Antibody Fv design against a Cytophagales four helix bundle protein

Target, a four helix bundle protein from Cytophagales: MDNAMEDTVNEFWVLEPGAVYEQKPNAILDKSFAFAIRIIKLHKWLHKKHIDIAPLAKQVLRSGTSIGANAEEADAAFTKKEFASKLGISLKEAKETRYWLRLLHATEYIDEAMFTSLHTDTNELMRLLIAILKTTRESLR

Starting Fv, with heavy chain (HC) and light chain (LC) each numbered sequentially: VH: EVKLVESGGGLVKPGGSLKLSCTASGISDNTKPMSWVRQIPEKRLEWVASIEYRGSTNYPDSVKGRFTISRDNVRNILYLQMSSLRSEDTALYYCARDTGFAYWGQGTLVTVSS VL: DIVMTQAAFSNPVTLGTSASISCRSTKSFVYEDDIQGLYWYLQKPGQSPQLLIYQASIRYSGVPDRFSSSGSGTDFTLRISRVEAEDVGVYYCAQDLVFPVTFGGGTKLEIK

The predicted pose of the binder on its target:
Amino acid sequence: MDNAMEDTVNEFWVLEPGAVYEQKPNAILDKSFAFAIRIIKLHKWLHKKHIDIAPLAKQVLRSGTSIGANAEEADAAFTKKEFASKLGISLKEAKETRYWLRLLHATEYIDEAMFTSLHTDTNELMRLLIAILKTTRESLR
Amino acid sequence: EVKLVESGGGLVKPGGSLKLSCTASGISDNTKPMSWVRQIPEKRLEWVASIEYRGSTNYPDSVKGRFTISRDNVRNILYLQMSSLRSEDTALYYCARDTGFAYWGQGTLVTVSS
Amino acid sequence: DIVMTQAAFSNPVTLGTSASISCRSTKSFVYEDDIQGLYWYLQKPGQSPQLLIYQASIRYSGVPDRFSSSGSGTDFTLRISRVEAEDVGVYYCAQDLVFPVTFGGGTKLEIK
């Protein structure tokens, strides 16, 4: 019963033999969804505590939630080329989010504990996305 | 302020089953991954299982098929159902939270012996 | 599986001096930007492990600046400047780059 919502994963997520590490597409979709929730909470907190940085907080909200949104679009792709294009956007959004988090930390809008928590999550997502894209792009040659 | 408390460890015979629990308190955010890591006293740490917010799981081959991790996001409880236990499963089992195992409990001892 | 290798003991050190702890992996960590999945932990006597360093070089929140880590590829070093009595314990490296997550065997830091 509890596995029914994971049985429609796009075949393009399948890791090629000899990959550096095992990747499961439901884990990435799950991780990016959970990350989006944390970004929404960060945005609410910044809006309440630091209204003066609201324009930047809006940028973090957009980029941080777009990681999962584009991964979901990649899951719906009809071709490997479309899949790689959408997942590439997810990676770019993750890099942008990491930049914003570093900036918020450097300007003391978020403390070290909050930064470390989100920064670790963002780097994990980036590692997974880079690995999948490498495999997918190699298979398109 | 984040506190993880494991329970359910004990003595069990080879082939037996045991269910571990970990209660998390001081948590304002239940979206982080949770994991079990075990340690044979004064020896290597070994990752055992991880579970994501929406239930995606991952296991090393040493326990795959024998152990099942699960979580209750409302009560903030992590579980490990262990079956077909072997003597090499004897260890102190830690509950851990966050990527990179940022938070650890005190551990609960599992002894598999005839 | 990636094997993480550490010596079981560091050379004993005098309080206030520097110590170095090495970790070697069987696979090279070749990635862009500081996203290496290498971690350092300290397990003090009778305690659970505590995270010191994530992403190979970044101190976790609350970790004193006398702890630093460097390295790339297959070789990584944790350096402790001005060693204090509370630094006694076993230091573990770990990787989460390649599944499954694996830990080193631990290096015990000893004070003269």

All structures and binding effects here are model predictions, and experiments could show something different.

Candidate 1. LC D33W, in CDR-L1, was predicted to weaken binding greatly. The aspartate had only grazed target K95, R98 and M126, and with tryptophan the complex could not be placed reliably. Such faint contacts explain little, though a bulky, uncharged ring may have been a poor neighbor for the two basic residues.

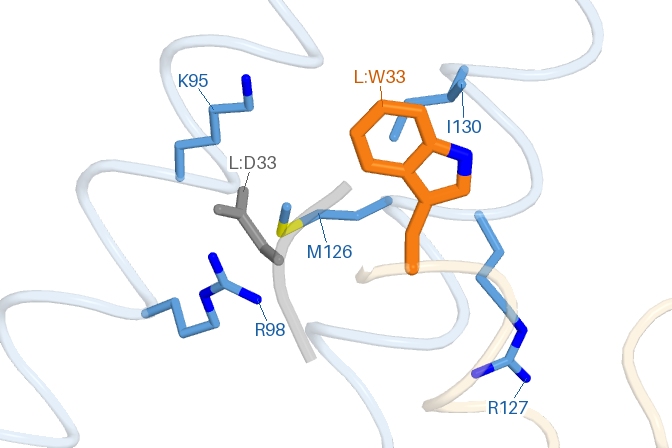
LC D33W overlaid on the parent pose near target K95, R98 and M126, with the old side chain gray, the new one orange and target residues blue. Here and below, any dashes link polar atoms that lie close in one sampled model; only those that persist from model to model count as bonds in the text.

Candidate 2. HC R54W, in CDR-H2, was expected to hurt badly. The arginine had rested against target D30 and F33, with a backbone hydrogen bond to D30, whereas tryptophan lay against target A34 in a shifted pose. HC D29 lost its hold on target R38 and K41, and HC T31 left target I37. The rigid ring probably could not fit where the flexible arginine had.

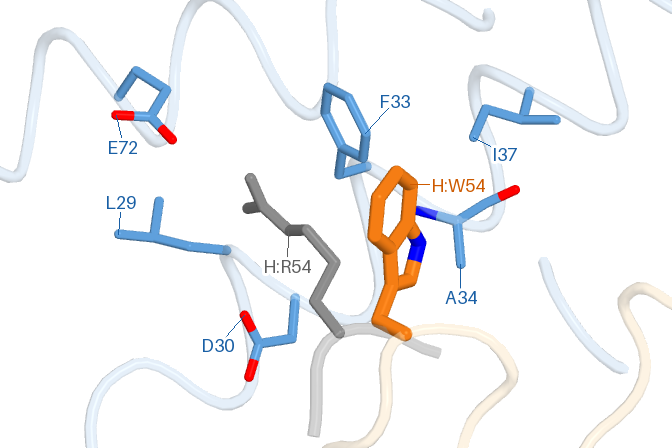
HC R54W with target D30, F33 and A34.

Candidate 3. LC D34N and LC Y54S together left predicted binding about the same. CDR-L1 position 34 had no persistent contact in either form. The framework tyrosine had covered target T116 and T120 and hydrogen-bonded to H119, while serine kept just a hydrogen bond to T120. The ring therefore seemed dispensable, although the two substitutions could have offset each other.

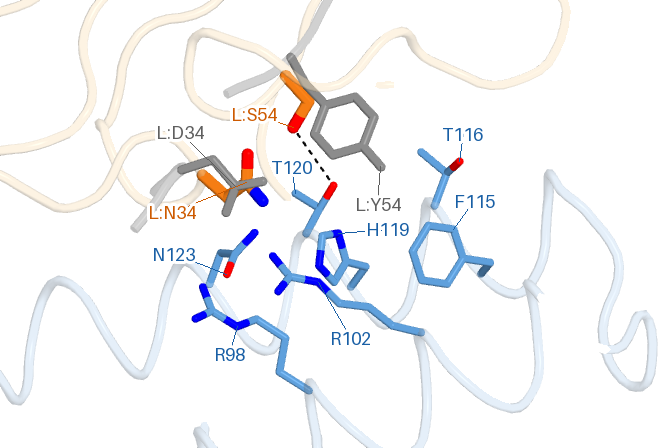
LC Y54S and LC D34N with target R98, R102, T116, H119 and T120.

Candidate 4. LC Y54A was predicted to bind better and became the parent sequence. Alanine hardly reached target T120, but LC Q55 gained a hydrogen bond to that residue's backbone, and HC Y53 gained contacts with target D30 and F33. Some contacts went, including the bond from HC T99 to target E124. Removing the ring may have let the Fv settle more favorably. Serine might have done likewise, but it had only been tried alongside LC D34N.

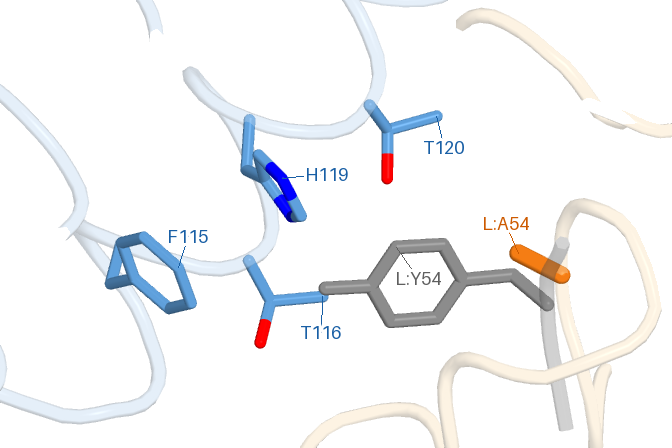
LC Y54A with target T116, H119 and T120.

Candidate 5. HC Y53D with LC F99K was predicted to destabilize the complex severely, and no dependable binding mode emerged. The CDR-H2 tyrosine had lain across target F33, A34 and I37, while the CDR-L3 phenylalanine had no lasting contact. Putting a carboxylate on that nonpolar patch, close to acidic target D30, was the likelier cause, but the lysine could not be excluded.

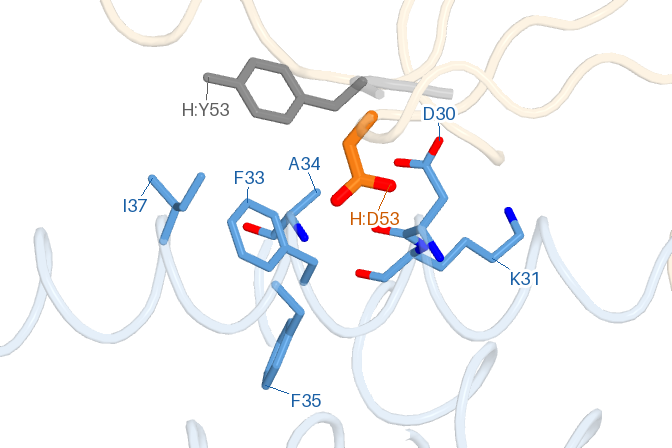
HC Y53D overlaid on the parent pose with target D30, F33, A34 and I37.

Candidate 6. For HC T31S, HC E52K, HC N58H and LC F99L, the predicted effect was strongly negative, with the Fv's placement left uncertain. In CDR-H1, HC T31 had touched target A34 and I37 and hydrogen-bonded to R38. In CDR-H2, HC E52 had formed a salt bridge with target K31. The other two positions had made little or no contact. Reversing the charge beside K31 and removing the threonine's methyl group were both plausible costs, but neither was tested alone.

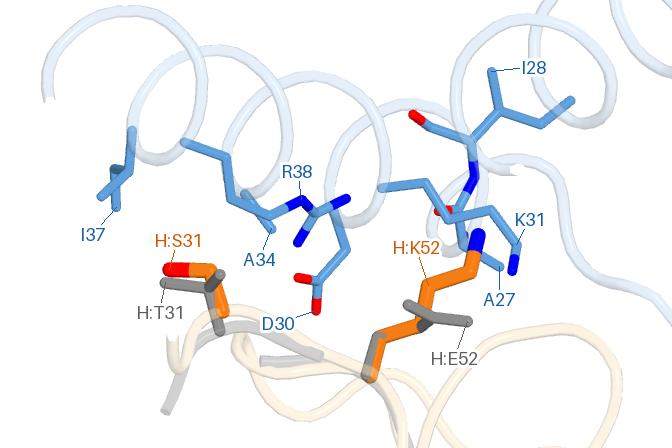
HC E52K and HC T31S overlaid on the parent pose with target D30, K31, A34, I37 and R38.

Candidate 7. HC N30Q, HC T31V, HC S56H and LC D33W were predicted to bind far worse, and the model found no convincing arrangement. HC N30 had only brushed target K41. Valine removed the HC T31 hydroxyl available to target R38, and histidine replaced a small CDR-H2 serine bonded to target N26 and D30. In this parent, LC D33 had formed a salt bridge with target R98. Its replacement had been very damaging alone in candidate 1, so the other substitutions could not be judged.

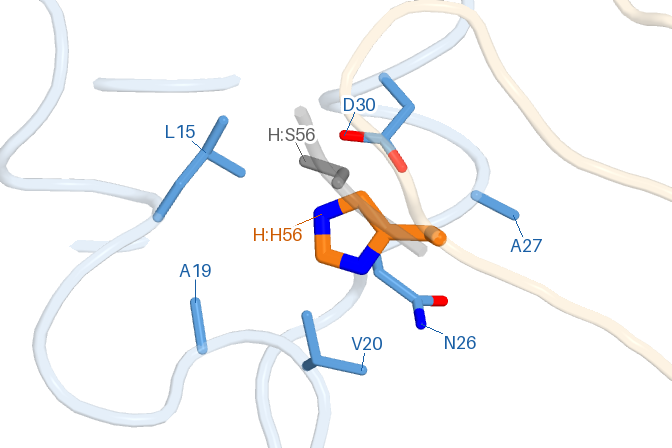
HC S56H with target N26, A27 and D30.

Candidate 8. HC K32H, in CDR-H1, made no appreciable difference to predicted binding and was not kept. Lysine had hydrogen-bonded to target S117 and paired with D121, but also sat near the positive charge of target R38. Histidine retained only the packing against R38. Relief from repulsion may have balanced the lost bonds.

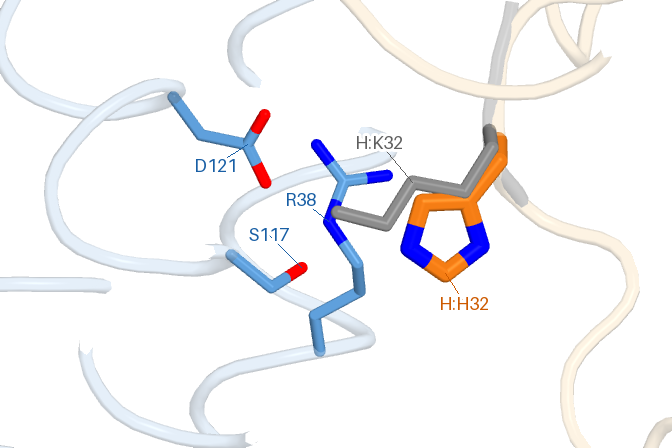
HC K32H with target R38, S117 and D121.

Candidate 9. LC F99L was predicted to be neutral, and the parent sequence stayed. Neither side chain engaged the target consistently, so exchanging one hydrophobic residue for another presumably mattered little in this pose.

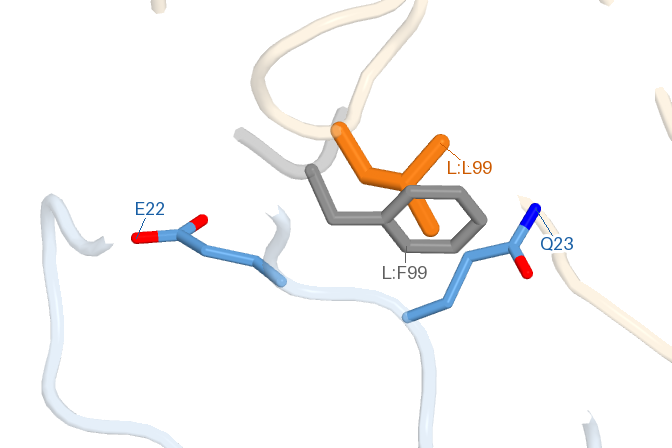
LC F99L with target E22 and Q23.

Candidate 10. HC Y53N with LC S61M was expected to hurt substantially, leaving no well-defined complex. As in candidate 5, a smaller polar residue replaced the ring covering target F33, A34 and I37. Methionine also added bulk where the CDR-L2 serine had met target A113. The repeated result suggested that the tyrosine mattered, although a second substitution accompanied it both times.

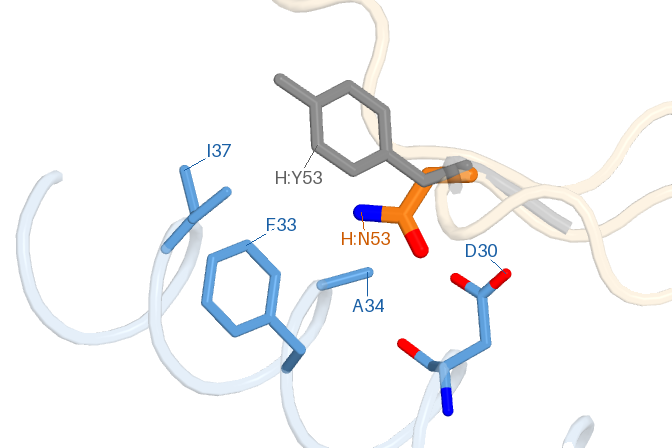
HC Y53N overlaid on the parent pose with target D30, F33, A34 and I37.

Candidate 11. HC K32H with LC L97E was predicted to strengthen binding, and both entered the parent sequence. Histidine again kept only its contact with target R38. In CDR-L3, leucine had bonded to target R127 through its backbone, whereas glutamate formed a salt bridge with it. HC T99 also regained its hydrogen bond to target E124. Since HC K32H alone had been neutral, the gain probably came from the glutamate's complementary charge, by itself or in combination.

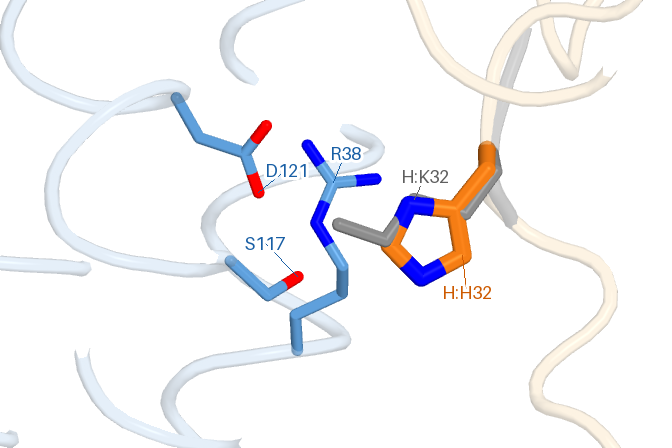
HC K32H with target R38, S117 and D121.

Candidate 12. HC D98E, LC I58N, LC F99L and LC P100R were predicted to stabilize the complex, and all were carried forward. In CDR-H3, aspartate had sat near the like charge of target D121, while the longer glutamate hydrogen-bonded to target S117. In CDR-L2, asparagine gave up isoleucine's packing on target H119 and T120. LC F99 had touched target Y21 and Q23 in this parent, and leucine instead met target L15 and L128. The CDR-L3 arginine just reached target E16, where proline had made no regular contact. Elsewhere, HC T57 gained a backbone hydrogen bond to target Q23, and LC D96 lost its salt bridge to target R127. Reduced repulsion and new hydrophobic packing may both have helped, but no single substitution could be credited.

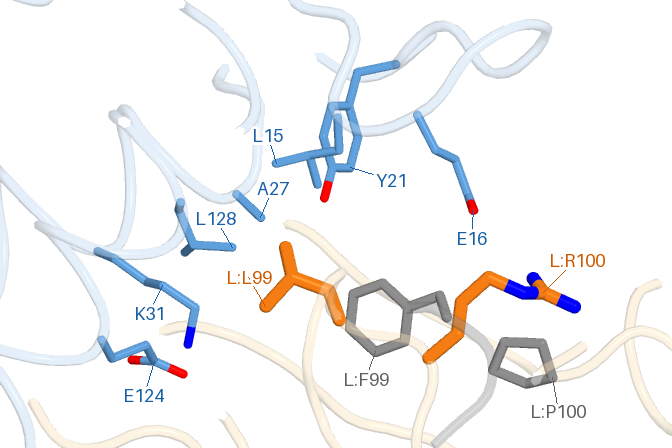
LC F99L and LC P100R, with the old binder overlaid on the new pose, near target L15, E16, Y21 and L128.

Candidate 13. HC S56R with LC Y39K had a large negative predicted effect. Arginine spread over target P25, N26 and A27 and formed a salt bridge with D30, but serine's hydrogen bonds to D30 disappeared. HC Y53 also lost contacts with target D30 and F33. In CDR-L1, lysine lost the tyrosine's faint contacts with target T120 and R127. The long arginine may have disturbed CDR-H2, or the lysine may have been unfavorable near R127.

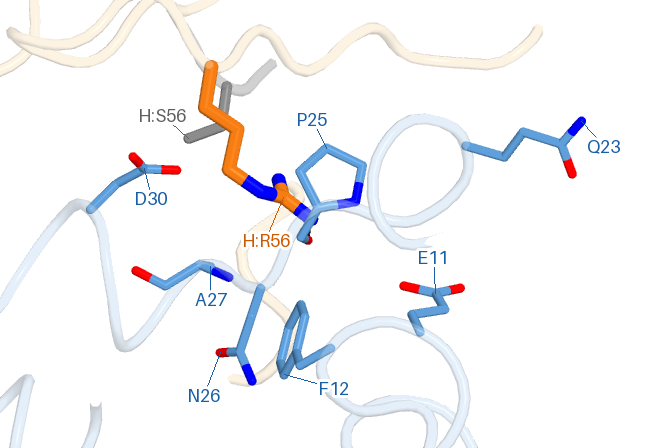
HC S56R with target P25, N26, A27 and D30.

Candidate 14. HC N58R, in CDR-H2, left predicted binding essentially unchanged and was dropped. Asparagine had skimmed target Y21 and A27, while arginine brought a positive charge near target K31. HC D29 gained a salt bridge to target K41, which perhaps compensated.

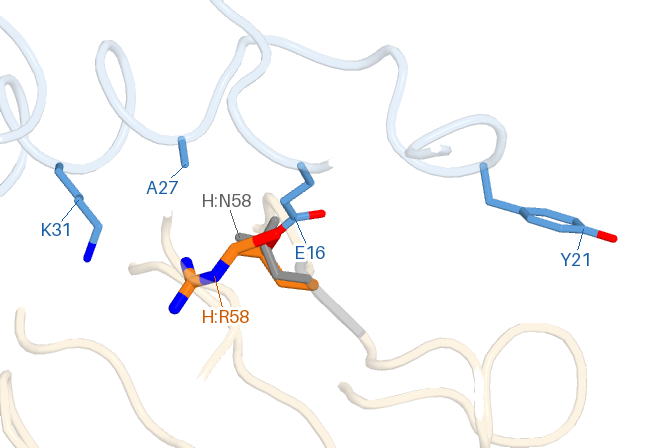
HC N58R with target Y21, A27 and K31.

Candidate 12 was the best overall, with a confidently modeled interface and far better predicted binding than the start. It carried HC K32H and D98E, and LC Y54A, I58N, L97E, F99L and P100R.

Final sequence: VH: EVKLVESGGGLVKPGGSLKLSCTASGISDNTHPMSWVRQIPEKRLEWVASIEYRGSTNYPDSVKGRFTISRDNVRNILYLQMSSLRSEDTALYYCARETGFAYWGQGTLVTVSS VL: DIVMTQAAFSNPVTLGTSASISCRSTKSFVYEDDIQGLYWYLQKPGQSPQLLIAQASNRYSGVPDRFSSSGSGTDFTLRISRVEAEDVGVYYCAQDEVLRVTFGGGTKLEIK

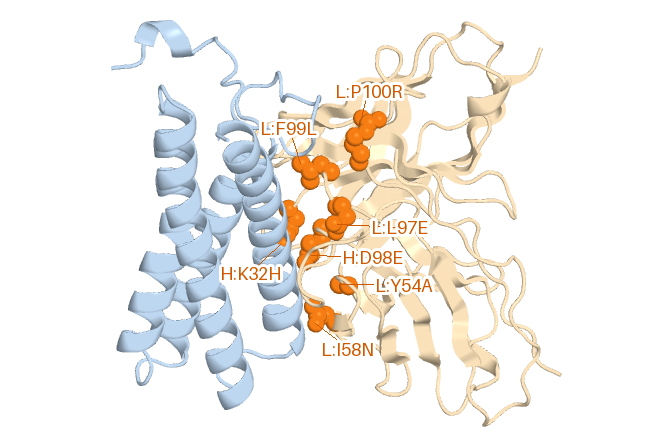
The final complex, with the target pale blue, the binder pale orange and side chains differing from the start shown as orange spheres.

Overall, the predictions favored preserving the HC surface against target D30 to R38. This comprised aromatic HC Y53 over the nonpolar patch, flexible HC R54 and small HC S56 bonded to target D30, acidic HC E52 beside target K31, and the HC T31 hydroxyl at target R38. Of these, only HC R54 was tested alone. Along target T116 to R127, they favored alanine at LC 54, hydrogen bonding from HC T99 and LC Q55, and glutamate at LC 97 facing R127. In the final model, acidic LC D34 also paired with target R98 and R102, and hydrophobic LC L99 met target L15 and L128. The predictions argued against tryptophan at HC 54 or LC 33 and, less certainly, against small polar residues at HC 53, bulk at HC 56 and positive charge at HC 52.